Mutating a minibinder against a plasmid stabilization protein

The target is a plasmid stabilization protein from Bacillota.

Target sequence: MKMEYEIIFSPRARKDFKKIDRETKTKVKEALKGILAVPPKGDIKKLKGFQGRFRLRVGYWRILYSLDRKIGELIVLEILPRKDAYK

Starting binder sequence: MVVDAEVSVEDEEEVDRVFTLILVNLDKLDKLDARVETRRGHIYHFVFLDDKERGIGRLKWWREPN

Folding the sequences together gives this model.
Amino acid sequence: MKMEYEIIFSPRARKDFKKIDRETKTKVKEALKGILAVPPKGDIKKLKGFQGRFRLRVGYWRILYSLDRKIGELIVLEILPRKDAYK
Amino acid sequence: MVVDAEVSVEDEEEVDRVFTLILVNLDKLDKLDARVETRRGHIYHFVFLDDKERGIGRLKWWREPN
Repeated sequence: MKMEYEIIFSPRARKDFKKIDRETKTKVKEALKGILAVPPKGDIKKLKGFQGRFRLRVGYWRILYSLDRKIGELIVLEILPRKDAYK
Repeated sequence: MVVDAEVSVEDEEEVDRVFTLILVNLDKLDKLDARVETRRGHIYHFVFLDDKERGIGRLKWWREPN
């Protein structure tokens, strides 16, 4: 079984990732592993109006990402906490 | 943190566990080059590079063909 994959963390995603506590970082990383599985696992929703953009929900967190399976490229765009501090 | 490692593991479940450990520590890594061999002789490579000039991190992995 030959698999070659690449995960790219955008500048925004890297900044978001640094702010996440250790326990949440683990959950996010496991969820990213799930997206790359065949078949993909997780609470995934395709975003309307944008080709190839998806949202993965991990508890109270949302991961916005782009995936191109033809070239095996996963781009993590943003990691957003579900935090209703401001409306 | 820079990692240059060769690791022997029992099977592909253990390779998955190594993958997870790399991801958990991803924000600490500057560079990683790891070769993981299972008991059956299957070899997996993991390479990470932090490209601070472009602001991105790249993680790549593959299995050597038999």

All structures and outcomes here are computed rather than measured, so real binding may differ.

The first candidate is N25E, at a position in the binder's helix with no steady target contact. Its predicted affinity seems about the same as that of the starting design, though its placement on the target is uncertain. The starting design remains the parent sequence, the best so far, on which each new candidate is built.

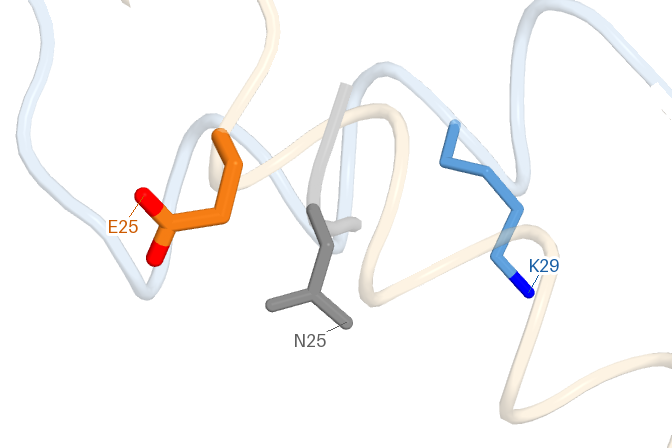
N25E near target K29, with the old side chain in gray, the new one in orange and the target in blue. These views use one predicted model apiece and draw its polar contacts as dashes; some don't hold up in repeat predictions, and the text doesn't count them.

Next come L26F and D27K in the helix, where L26 rests against target F9 and D27 forms a salt bridge with target K25. Put simply, the pair is predicted to make the binder stick less tightly. No reliable pose emerges. Facing one lysine with another may cause repulsion, but the bulkier F26 could also be responsible.

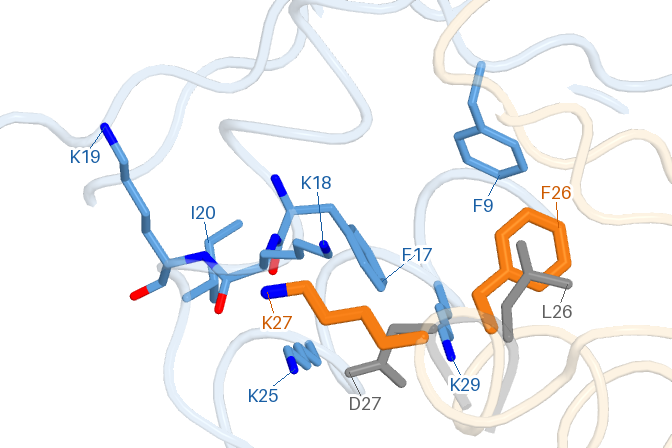
L26F and D27K laid onto the parent's pose, near target F9, F17, K18 and K25.

T20K replaces a helix threonine that grazes target E30. Predicted affinity goes down. Lysine might have paired with that glutamate, but the model settles on no clear complex, and the target's nearby lysines may disfavor another positive charge.

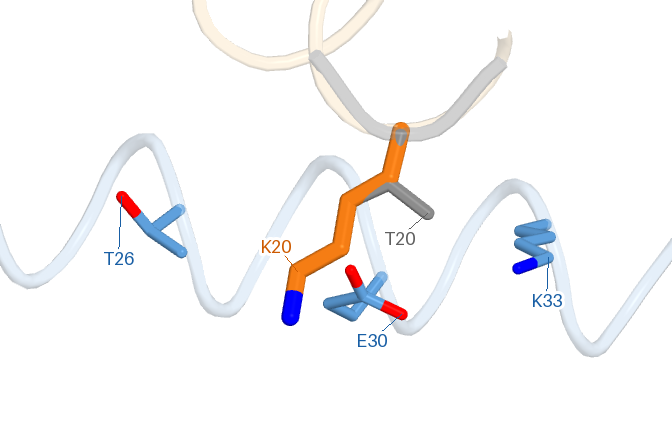
T20K laid onto the parent's pose, near target T26, E30 and K33.

D16M changes a helix residue salt-bridged to target K33, while I56L changes one in the fourth strand that touches target I8 and P11 and makes a backbone hydrogen bond to R14. With both, the binder is expected to bind less avidly. The pose is uncertain, and either the missing charge or the altered branching could explain the loss.

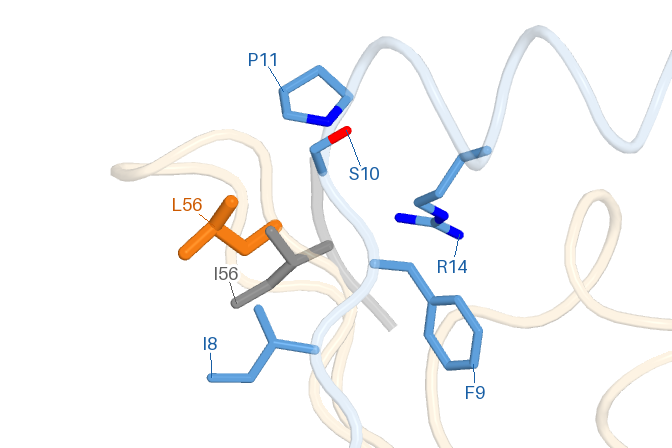
I56L beside target I8, P11 and R14.

L23V shortens a helix residue lying against target K29, and G55V adds a side chain where the fourth strand skims target F9, S10, P11 and R14. Introduced together, they are a predicted setback for binding, with no dependable pose. Valine may fill too little space at 23, or too much at 55.

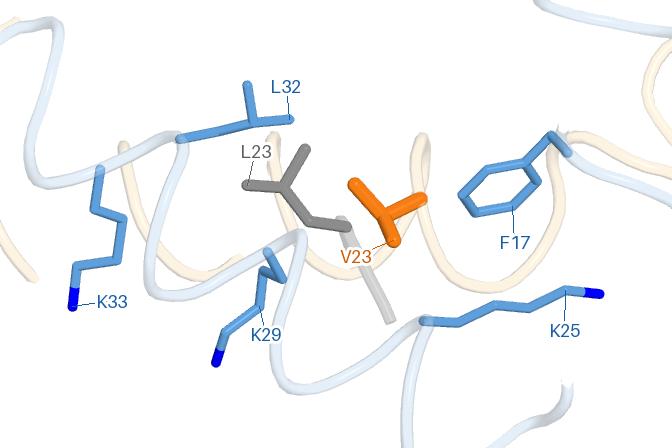
L23V among target F17, K25, K29 and L32.

K31R alters a second-strand residue with no steady target contact. It comes with W61F in the fourth strand, where the tryptophan nestles against target Y5, I7 and L36 and shares a backbone hydrogen bond with Y5. The computed verdict is stabilizing for binding, and both mutations enter the parent sequence. R31 makes no steady contact either, and F61 keeps only the backbone bond, so the contacts do not explain the gain.

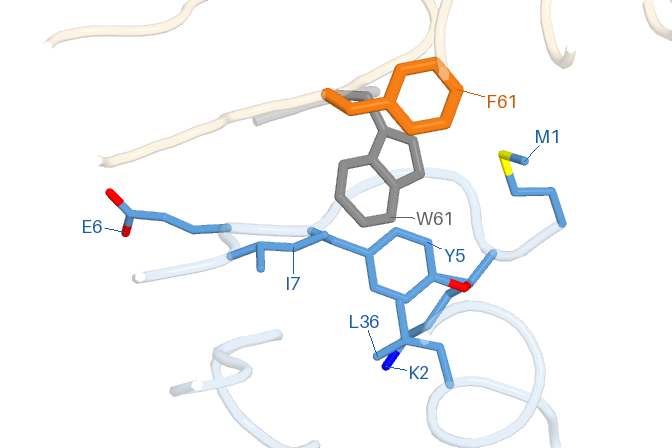
W61F beside target Y5, I7 and L36.

L59Y sits in the fourth strand, where the leucine's backbone hydrogen-bonds to that of target I7. The variant's modelled affinity appears far lower than the parent's, and its pose is unresolved. Tyrosine has the same backbone groups, so the likelier trouble is a large ring crowding the paired strands.

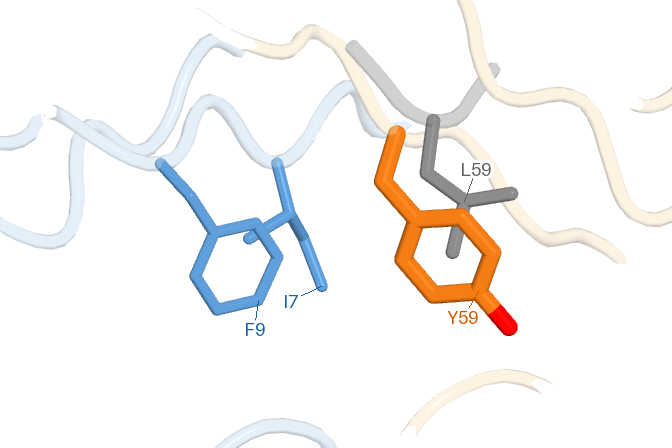
L59Y beside target I7 and F9.

G55W puts the largest side chain on the glycine that skims target F9, S10, P11 and R14. In short, the binder is predicted to stick far less tightly. No convincing complex forms. As with the earlier valine, there may simply be no room here.

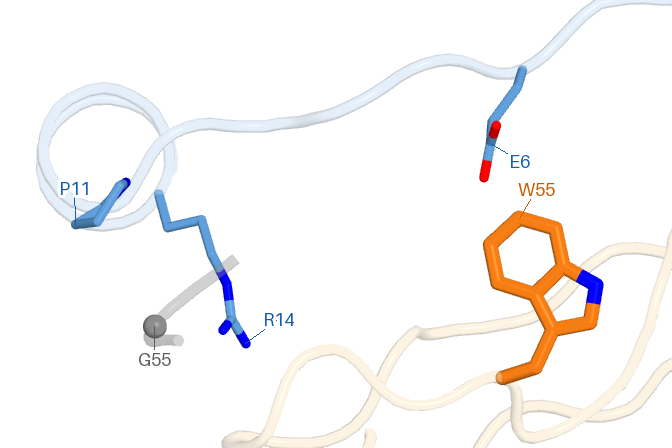
G55W laid onto the parent's pose, near target E6, P11 and R14.

D27L removes a helix charge that, in the current parent, lies against target K18. Predicted affinity falls, and the binder's placement becomes doubtful. An acid probably suits this lysine-rich patch better than a hydrocarbon does.

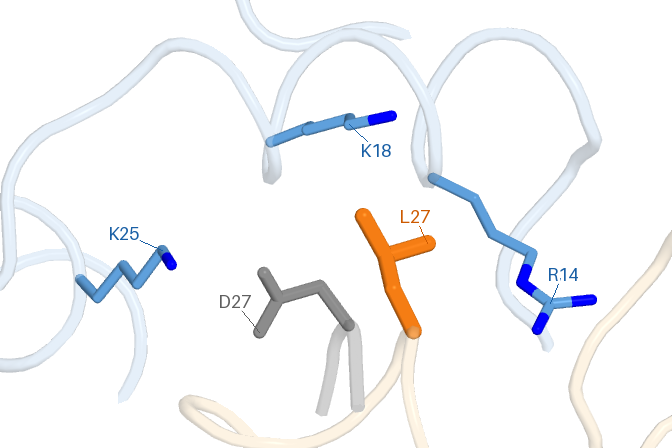
D27L near target R14, K18 and K25.

T20N revisits the helix threonine, which now touches target T26 and K29 and hydrogen-bonds to the latter. With asparagine, the model suggests, the binder may well bind less avidly. There is no firm pose to inspect, but threonine's compact pairing of methyl and hydroxyl may fit better than either asparagine or lysine.

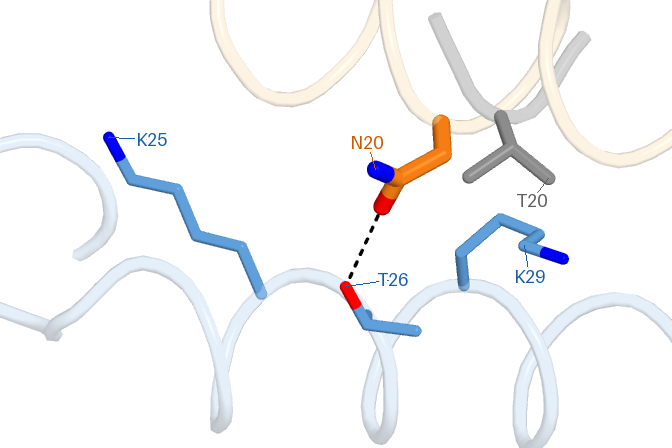
T20N near target K25, T26 and K29.

R63S trims a fourth-strand arginine that leans on target M3. Introduced into this binder, it is roughly neutral for predicted binding and is not kept. Serine makes no lasting contact, which suggests that touching M3 is worth little.

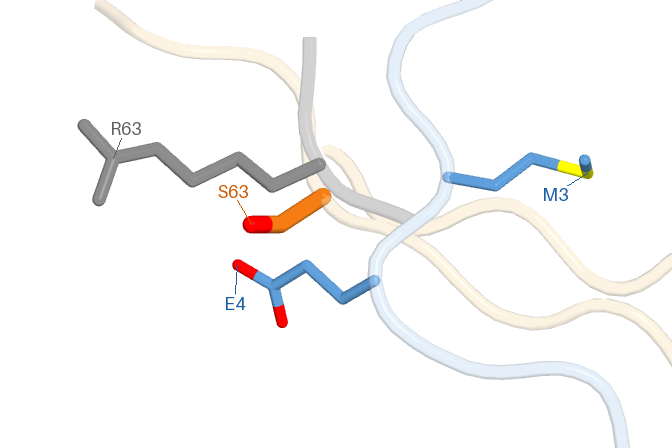
R63S near target M3 and E4.

F48Y adds a hydroxyl to a third-strand ring that has no steady contact with the target. The prediction comes out as stabilizing for binding, and Y48 joins the parent sequence. The tyrosine just brushes target R14, while binder R58 loses its contact with target I8. A polar tip may be welcome beside the arginine, though so light a touch is a thin explanation.

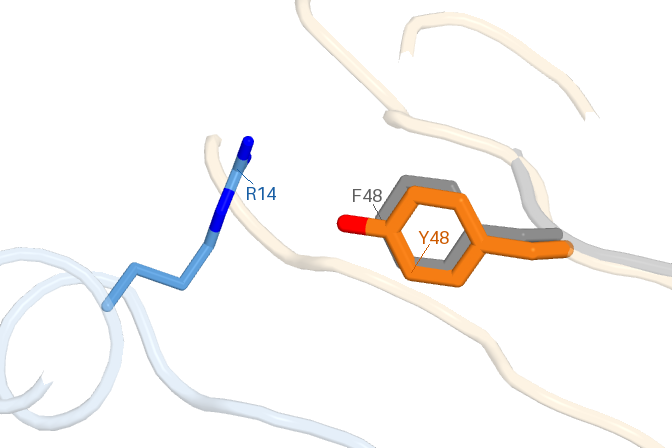
F48Y near target R14.

F19W enlarges a helix ring that lies against target K29 and K33, and Y48Q replaces the tyrosine brushing target R14. Affinity seems far lower than the parent's in the prediction, which yields no trustworthy pose. Tryptophan may crowd the interface, or losing the ring at 48 may loosen the binder's fold.

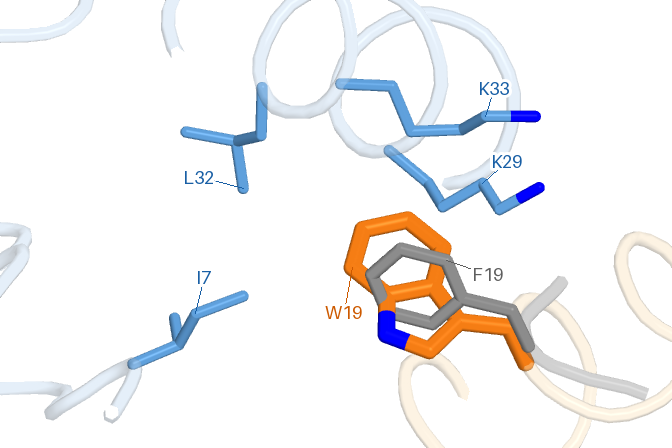
F19W among target I7, K29, L32 and K33.

F61W restores tryptophan where the phenylalanine pairs its backbone with target Y5. Put simply, the binder is expected to stick far less tightly, and the model cannot place it with confidence. This reversal leaves R31 intact, so it points to W61F as the useful half of the earlier pair. The smaller ring perhaps lets the strands sit together more easily.

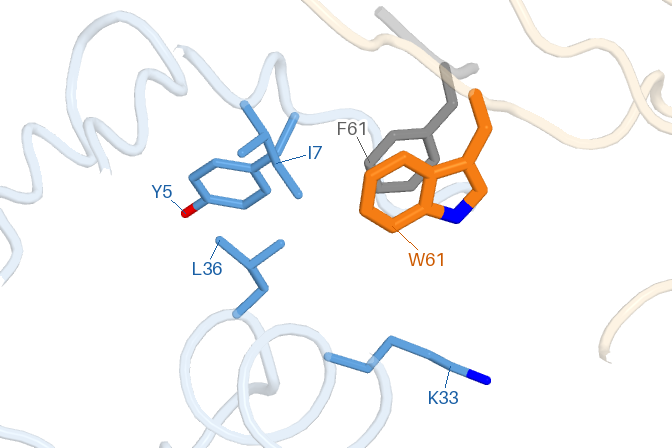
F61W near target Y5, I7, K33 and L36.

L26K puts a charge on a helix position touching target F9 and F17. Predicted affinity stays about the same, and the parent keeps its leucine. Lysine touches both rings too, and binder V24 gains a contact with target K25. The lysine's long hydrocarbon stem can probably stand in for leucine.

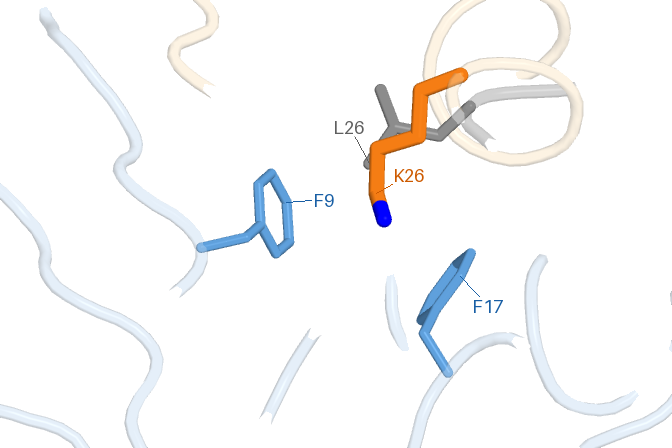
L26K beside target F9 and F17.

D50K reverses the charge of a third-strand residue salt-bridged to target R14. With it, the binder is predicted to bind less avidly. The lysine still touches R14, but two positive charges now sit close together, so attraction has likely become repulsion.

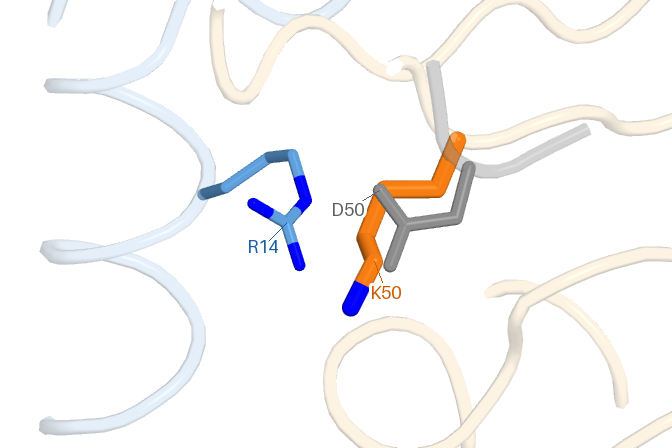
D50K beside target R14.

L23F swaps in a ring for the helix leucine that now touches target F9 and K29. Introduced into this binder, it is a large improvement in predicted binding and passes into the parent sequence. F23 reaches target F9, F17, K25, V28, K29 and L32. Nearby, binder V24 gains contacts with target K25 and T26, and binder D27 with target F17. The ring appears to fill a hydrophobic pocket rimmed by lysine stems, which leucine only partly occupies and valine would fill even less.

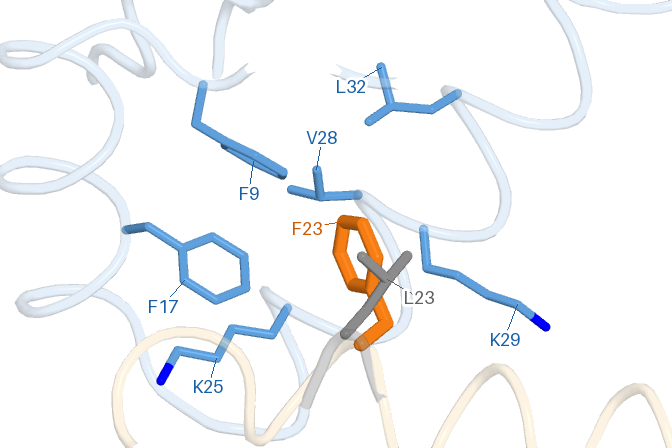
L23F among target F9, F17, K25, V28, K29 and L32.

N25A changes a helix residue that grazes target R22, and L59D changes the strand residue whose backbone pairs with target I7. The computed verdict is strongly destabilizing for binding. The binder adopts a different pose, in which neither new residue keeps a steady target contact. Aspartate favors strands poorly and is costly to bury, making it the likelier culprit, though neither mutation is tested alone.

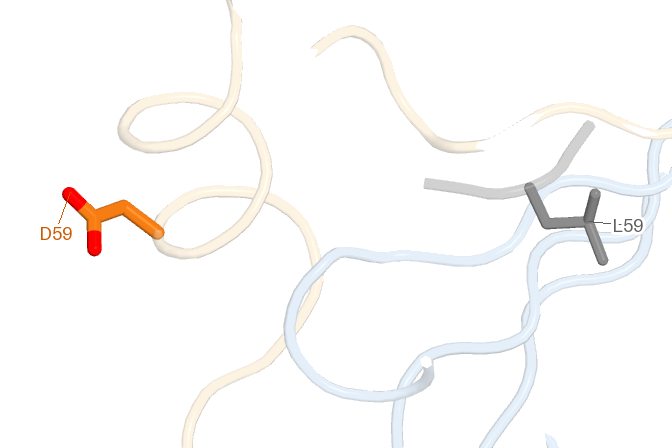
L59D with the parent binder laid onto the new pose, and no target residue close enough to draw.

D27L and F61W now come together. In the parent, D27 touches target F17 and K18 and forms a salt bridge with K25, while F61 touches target Y5 and I7 and bonds to the Y5 backbone. The variant's predicted affinity appears lower. L27 meets target R14, F17 and K18, and W61 meets target I7 and L36, but the salt bridge and backbone bond are gone. Binder Y48 gains a hydrogen bond to target R14, and binder V24 loses target T26. The new contacts probably fail to repay the lost ones, in keeping with each mutation's earlier result alone.

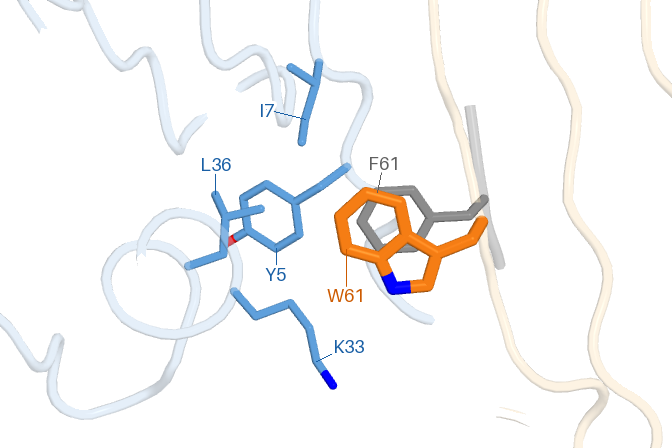
F61W in the double mutant, near target Y5, I7, K33 and L36.

The best design overall carries L23F, K31R, F48Y and W61F. It has a confidently modelled interface and is predicted to bind far better than the starting design.

Final binder sequence: MVVDAEVSVEDEEEVDRVFTLIFVNLDKLDRLDARVETRRGHIYHFVYLDDKERGIGRLKFWREPN

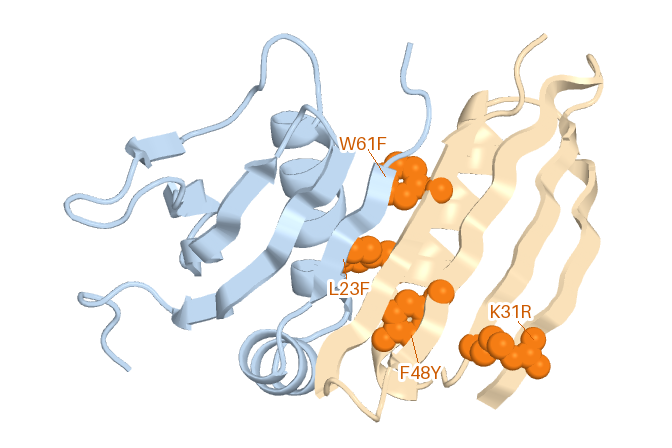
The final complex, with the target in pale blue, the binder in pale orange and the mutated side chains as orange spheres.

Against this target, the predictions favor a binder that combines a paired strand with a closely packed helix. Binder G57, L59 and F61 bond to the backbone of target F9, I7 and Y5. That strand does best with glycine at 55, leucine at 59 and phenylalanine at 61. On the helix, the clearest gain comes from phenylalanine at 23, set among target F9, F17, V28 and L32, with F19, a compact T20 and a leucine or lysine stem at 26 packing alongside.

Around these contacts, the predictions favor acids facing the target's positive charges: binder D16 opposite K29 and K33, D27 opposite K25, and D50 opposite R14. Tyrosine is preferred at binder position 48, while 25 and 63 seem to matter little. The changes to avoid are removing or reversing those acids, lengthening the side chain at 20, and adding bulk at 55, 59 or 61.